# Fitting a nanobody to a DUF1508 protein

The nanobody covers a patch of strands and adjoining loops on a bacterial DUF1508 domain-containing protein, where hydrophobic side chains lie among polar and charged ones.

Target: MAKFVISRSTNAQYYFTFHGDNGERMLLSEMYVTKQSAINGAGAAKAASPYDKNYSRLTASNNQPYFLLKAENGQVLGVSETYSSTYARDTAIDTMKRTAPSASIVDNT

Starting binder: QVQLQESGGGLVQAGGSLRLSCAAAGRTSNIYAMGWFRQAPGKEREFVGTMNFIFDSTYYADSVKGRFIISRDNAKNTVYLQMNSLKPEDTAVYYCAALDFRNLRYDGYSYWGQGTQVTVSS

The two are predicted to dock like this:
Amino acid sequence: MAKFVISRSTNAQYYFTFHGDNGERMLLSEMYVTKQSAINGAGAAKAASPYDKNYSRLTASNNQPYFLLKAENGQVLGVSETYSSTYARDTAIDTMKRTAPSASIVDNT
Amino acid sequence: QVQLQESGGGLVQAGGSLRLSCAAAGRTSNIYAMGWFRQAPGKEREFVGTMNFIFDSTYYADSVKGRFIISRDNAKNTVYLQMNSLKPEDTAVYYCAALDFRNLRYDGYSYWGQGTQVTVSS
Repeated sequence: MAKFVISRSTNAQYYFTFHGDNGERMLLSEMYVTKQSAINGAGAAKAASPYDKNYSRLTASNNQPYFLLKAENGQVLGVSETYSSTYARDTAIDTMKRTAPSASIVDNT
Repeated sequence: QVQLQESGGGLVQAGGSLRLSCAAAGRTSNIYAMGWFRQAPGKEREFVGTMNFIFDSTYYADSVKGRFIISRDNAKNTVYLQMNSLKPEDTAVYYCAALDFRNLRYDGYSYWGQGTQVTVSS
């Protein structure tokens, strides 16, 4: 089941990841000082997730595609893994647009 | 593959300052964060601080917050640790570490340097 997961880092800060229906991590947030800020960040990512305009499609210098999810104001909410092709990256974006808007936020701290 | 090389360690008196460098070589385009850890003799390795290049943000352990500053030189793929107001408790081997896009979590650094010794005398 697709979900946003709140986790605690090794430096005792908080972050969220988005997991697809098969459990793979698809998006990584920044670190937050408080758990509530990570929860709020996940909520912002969930709200931004249905809209294609909020996805920035990028290529690392080794020619591996990835994407960012941004808020309406341009703030980066999360970063993807790299993909083997632009088709795989774009397929992952489509999956996220379909599944993330209704995904629950789970506290795994 | 990424290679990390720390430099700038040495002996300094308490209250002094030191700047460590970590140069990254190899496939550095996949690195989205670089950070610093330290290990004192007989103790577990501990987090010092990290800079995330995607979010343009820094994070510090409470023990060093306000005294240590991480900065970056993109032109040279180098991250710095400016250590101010040093205390004997800061004595440790300091390690540079990096996260890449294959690891979407903050608890598993992908690459590590060999370390540089910092000794703070009273």

All structures and outcomes here are computed, with nothing measured in a lab. Numbering is sequential along each chain, not by an antibody scheme. Each candidate changes the working design, the best binder so far.

## 1. F55Q/Y59F/Y106M

Binder F55 rests on target S29, E30, V76, G78 and V79. Binder Y59 and Y106 hydrogen-bond to the target backbone at M31 and S29, respectively. Do these changes alter the hold?

Prediction: Yes, it weakens greatly. No reliable pose emerges, perhaps because two aromatic contacts go at once.

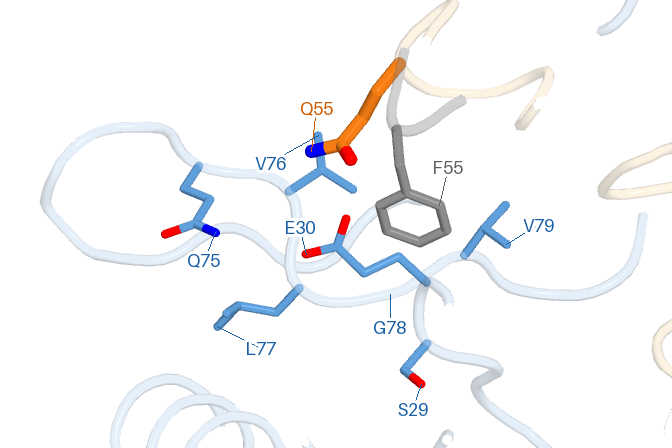
F55Q, with the old side chain gray, the new orange, and target residues including V76 and V79 blue. In every panel, a dashed line is a polar contact in that particular model; some don't hold up in repeat predictions, and the text doesn't count them.

## 2. F55Y/F101R

Binder F55 and F101 both touch target V79, and F101 also meets target E81 and T82. Is binding tighter or looser after these changes?

Prediction: Looser. Binder Y55 hydrogen-bonds to the target backbone at L28, E30 and V79 but loses target G78, while binder R101 leaves target V79. The new bonds may not repay the lost packing.

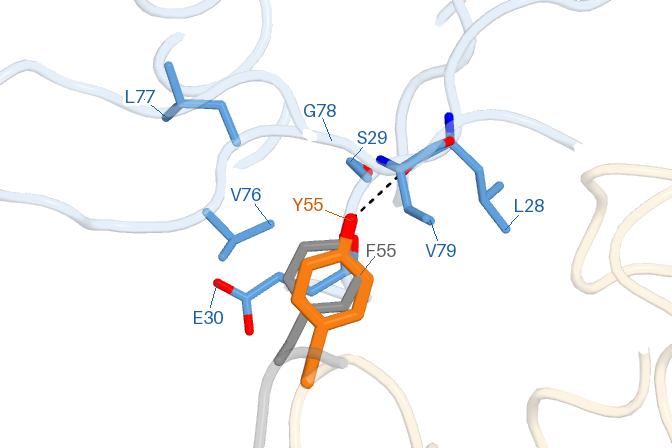
F55Y beside target L28, E30 and V79.

## 3. N30I/F101Y/D107W

Binder N30 hydrogen-bonds to target N62, F101 lies against target V79, and D107 grazes target T10. Are these changes worth making?

Prediction: Probably not; binding falls sharply. Without a dependable pose, contacts cannot explain the loss.

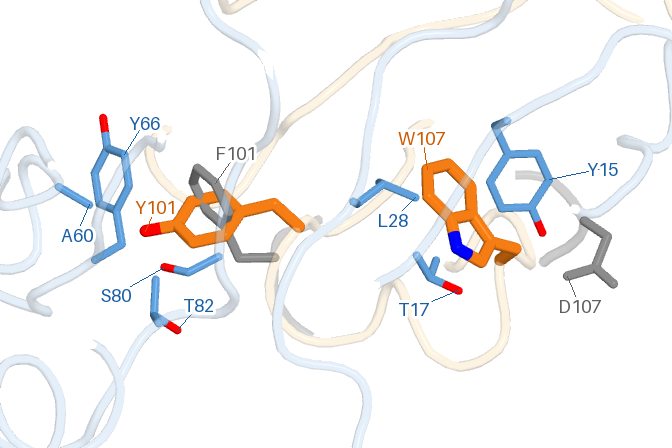
F101Y/D107W overlaid on the earlier pose, near target Y15, Y66 and T82.

## 4. Y32F/F101Y/Y106R

Binder Y32 touches target L28, F101 meets target V79, and Y106 spans target Y15 and L28 through M31. Does this candidate hold on differently?

Prediction: Yes, far more weakly, and its placement is uncertain. Arginine may suit the partly hydrophobic site of binder Y106 poorly, though F101Y also appears in the previous loss.

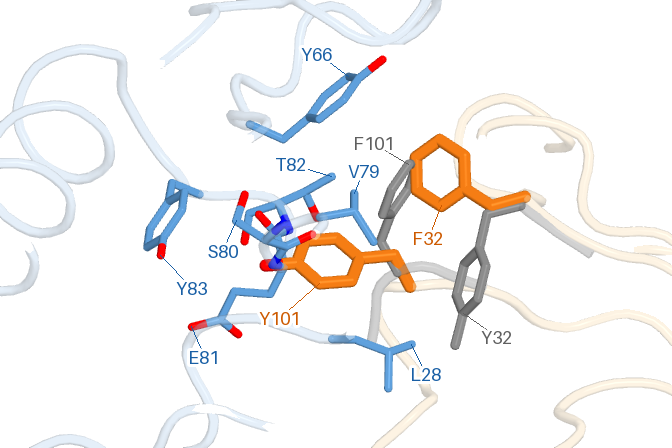
Y32F/F101Y overlaid on the earlier pose, near target L28, Y66 and V79.

## 5. S29G/F101L

Binder S29, in CDR1, contacts target S61. Binder F101, in CDR3, covers target V79, E81 and T82. Does this pair tighten or loosen binding?

Prediction: It tightens binding, and this becomes the working design. Binder L101 fits against target Y66, V79 and T82, G29 skims target A60 through N62, and N30 now hydrogen-bonds to target Q64. Leucine may fit this patch better than a ring, though neither change is isolated.

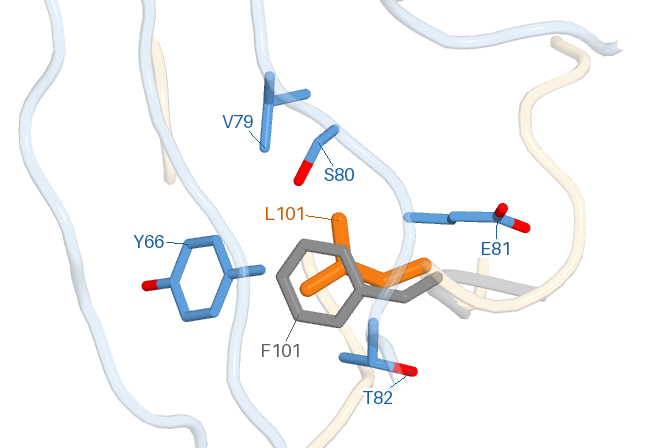
F101L among target Y66, V79 and T82.

## 6. G29H/T50E/S57Y

Binder G29, T50 and S57 make only light contact, with target A60 through N62, M31 and E30 respectively. Is enlarging them worthwhile?

Prediction: Probably not; binding drops steeply. Binder H29 rests on target S61 and N62, while E50 and Y57 remain marginal. These contacts do not explain the drop, although a charge beside target M31 could be costly.

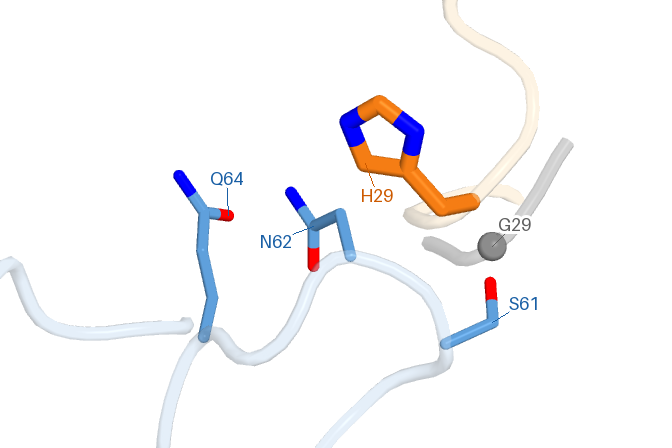
G29H near target S61, N62 and Q64.

## 7. N30L/F55L/Y59N

Binder N30 bonds to target Q64, F55 covers target V76 and V79, and Y59 leans on target Q13. Does swapping all three affect the grip?

Prediction: Yes, it is much weaker, with no trustworthy pose. Hydrophobicity alone may be insufficient at binder position 55, but the other changes could be responsible.

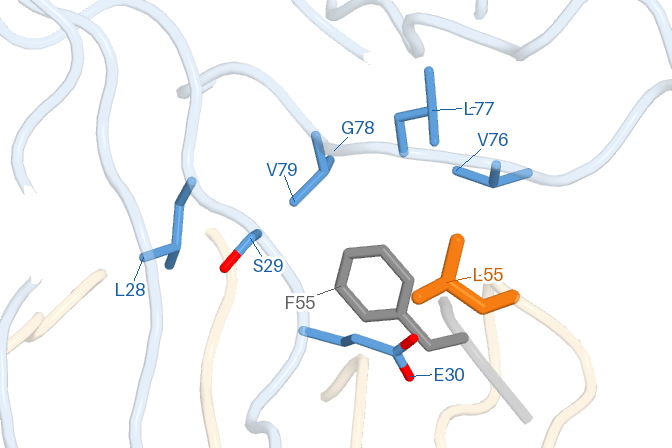
F55L beside target V76, G78 and V79.

## 8. I54N/N103S/Y106L

Binder I54 touches target V79, N103 has no lasting partner, and Y106 sits against target Y15, L28, S29 and M31. Which way does binding move?

Prediction: It becomes far looser. The pose is unresolved; losing a hydrophobic contact and an aromatic ring together is a plausible cause.

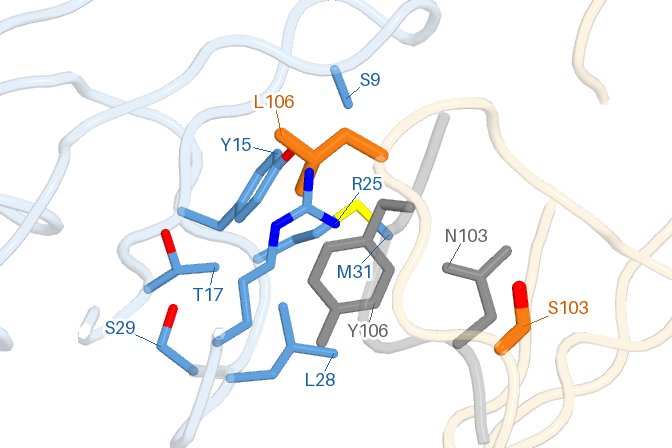
N103S/Y106L overlaid on the earlier pose, near target Y15, R25 and L28.

## 9. F55Y/Y59T/Y109S

Binder F55 lies over target G78 and its neighbors, Y59 meets target Q13, and Y109 makes no persistent contact. Is this candidate worth adopting?

Prediction: Probably not; binding declines. Binder Y55 again gains backbone hydrogen bonds but loses target G78, and binder T59 only brushes target Q13. The added hydroxyl may displace a ring that already fits.

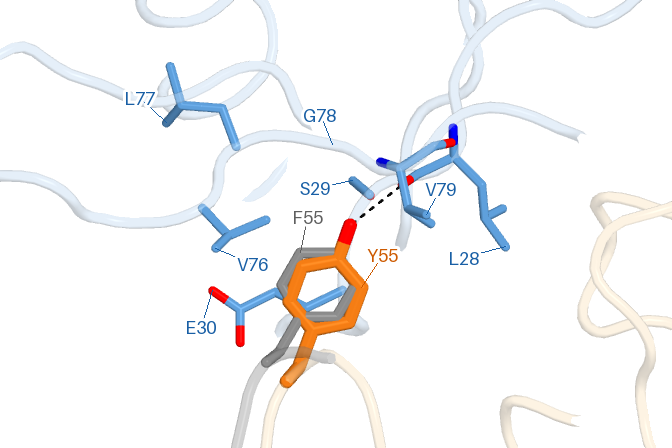
F55Y beside target L28, G78 and V79.

## 10. S57Y/R102Q/R105K

Binder S57 grazes target E30, R102 skims target E81 and T82, and R105 presses against the likewise positive target R25. Does the hold change?

Prediction: Yes, it weakens. Binder Y57 settles on target E30, while Q102 and K105 make only faint contacts. Lysine keeps the positive charge with less packing, possibly a poor trade.

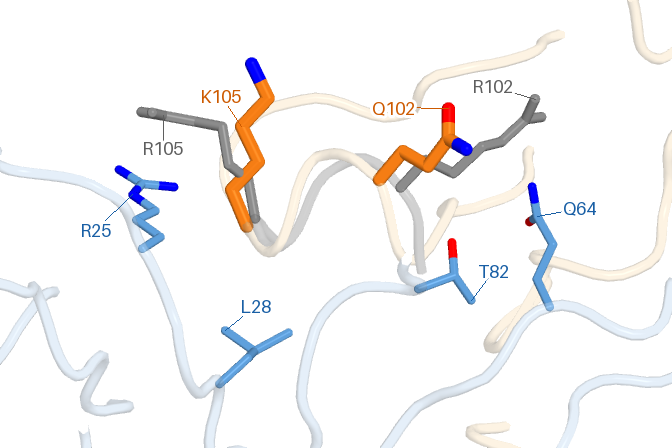
R102Q/R105K near target R25, L28, Q64 and T82.

## 11. N30S/N103W/Y106Q

Binder N30 bonds to target Q64, N103 lacks a regular partner, and Y106 bonds to the backbone of target S29. Is this candidate tighter or looser?

Prediction: Much looser. Binder S30 bonds to target N62, and W103 stays unengaged. Binder Q106 keeps the backbone bond and touches target Y15, L28 and M31, suggesting that these contacts may be worth less without the ring.

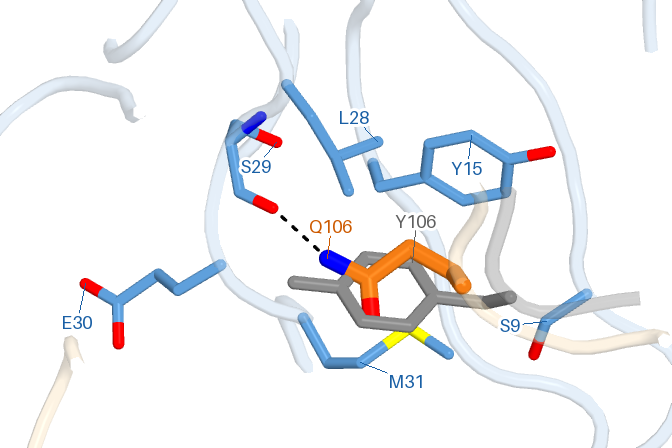
Y106Q among target Y15, L28, S29 and M31.

## 12. Y59W/Y106R/D107L

Binder Y59 contacts target Q13, Y106 lies by target Y15 and L28, and D107 brushes target T10 and Y15. Do these changes pay off?

Prediction: Probably not; binding falls. The pose shifts, with binder W59 reaching target V33 and L107 resting on target Y15. Binder R106 has no stable contact, and N30, Y32 and F47 lose contacts, which likely outweighs the gains.

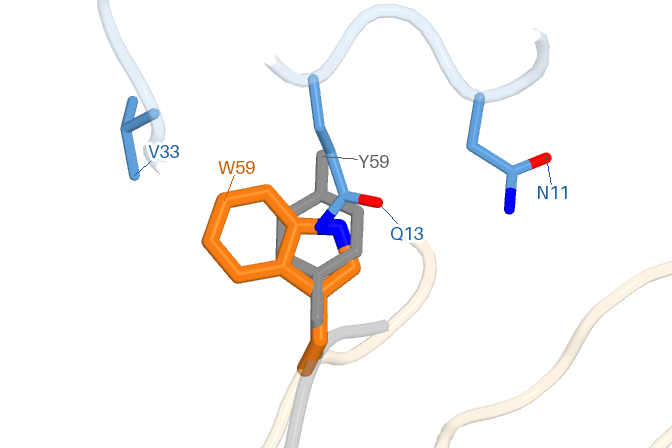
Y59W near target N11, Q13 and V33.

## 13. N30S/F55N/Y106W

Binder N30 bonds to target Q64, while F55 and Y106 both adjoin target S29. Does this set alter the grip?

Prediction: Yes, it weakens severely, leaving no credible pose. Asparagine removes one ring, and tryptophan may be too bulky to replace the other.

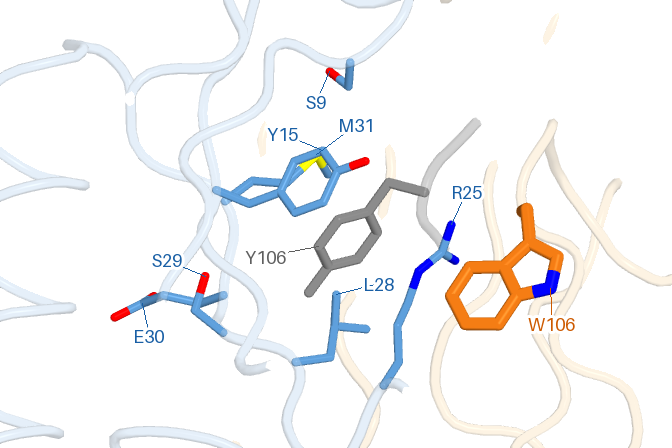
Y106W overlaid on the earlier pose, among target Y15, L28 and M31.

## 14. N30S/Y32R/M34V

In the binder's CDR1, N30 bonds to target Q64, Y32 rests on target L28, and M34 has no consistent target contact. Does binding tighten or loosen?

Prediction: It tightens, and all three changes join the working design. Binder S30 only grazes target A60, R32 brushes target L28, and V34 remains unengaged. The thinner contacts do not explain the gain.

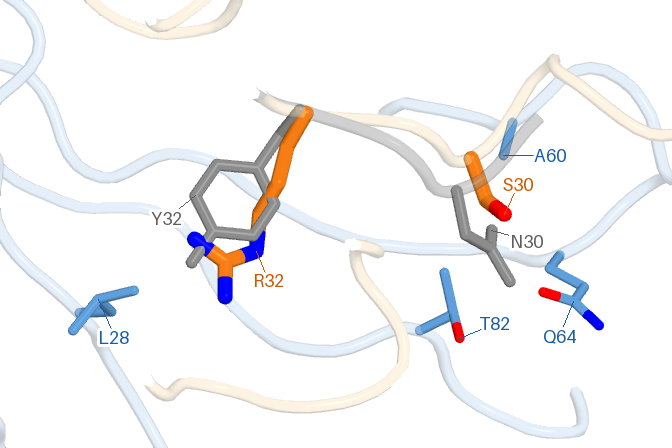
N30S/Y32R near target L28, A60 and Q64.

## 15. F55H/R105I/Y106K

Binder F55 covers target V76 and V79, R105 sits near target R25, and Y106 meets target Y15, L28 and M31. Is this combination worthwhile?

Prediction: Probably not; binding is far weaker, with no settled pose. More polar side chains at both aromatic sites probably outweigh any relief of charge repulsion.

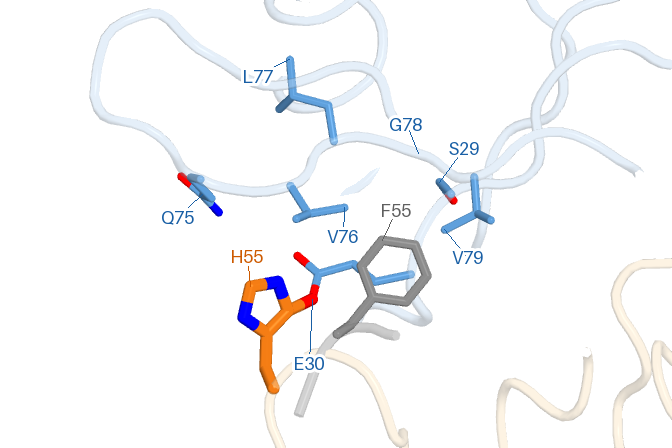
F55H beside target E30, V76 and V79.

## 16. L99Q/R105N/G108T

Binder L99 and G108 have no sustained target contact, while R105 remains near target R25. Does this candidate hold on any differently?

Prediction: Yes, it holds better and becomes the working design. Binder N105 lightly touches target R25, and binder D107 now nestles against target T10, hydrogen-bonding to its side chain and backbone. Reduced repulsion and a resettled CDR3 may both contribute.

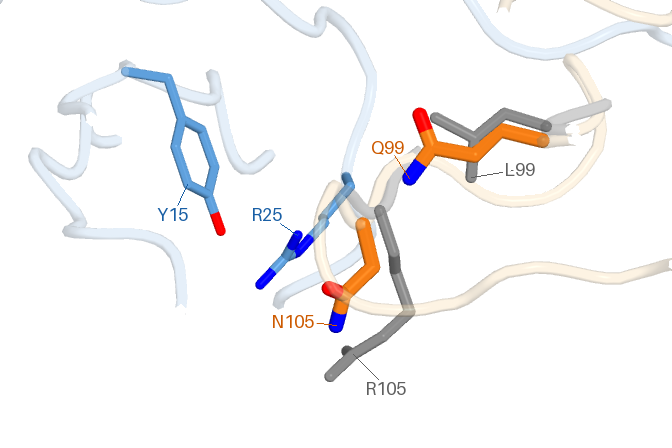
L99Q/R105N near target Y15 and R25.

## What this target wants

Candidate 16 is the best overall. It carries S29G/N30S/Y32R/M34V/L99Q/F101L/R105N/G108T and is predicted to bind far better than the start, with a confidently modelled interface.

Final binder: QVQLQESGGGLVQAGGSLRLSCAAAGRTGSIRAVGWFRQAPGKEREFVGTMNFIFDSTYYADSVKGRFIISRDNAKNTVYLQMNSLKPEDTAVYYCAAQDLRNLNYDTYSYWGQGTQVTVSS

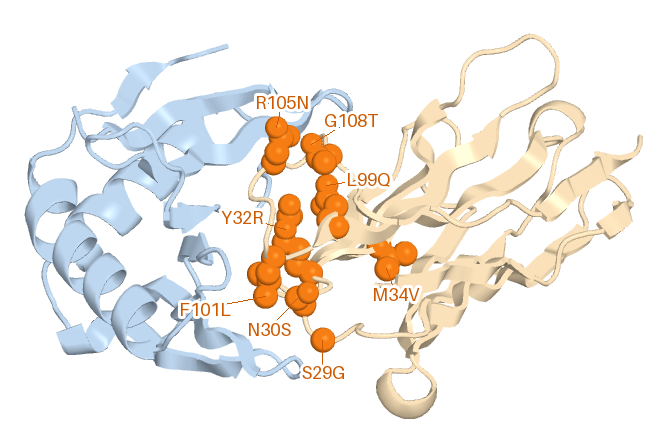
The final complex, with the target pale blue, the binder pale orange and the changed side chains as orange spheres.

The predictions favor two aromatic anchors on the binder: F55 against target V76, G78 and V79, and Y106 against target Y15 and L28 through M31, bonded to the backbone of S29. Aliphatic side chains support them, with binder I54 on target V79, L101 on target Y66, V79 and T82, and the never-varied L104 along target R25 through L28. Binder F47, Y59 and D107 meet target N11, Q13 and T10, respectively.

The predictions also favor small residues at binder positions 29 and 30 and a neutral polar one at 105, beside target R25. They argue against replacing F55 or Y106, even with another aromatic or for extra hydrogen bonds, since every candidate that does so is predicted to bind more weakly. Because changes always come in groups, each single-position preference remains an inference.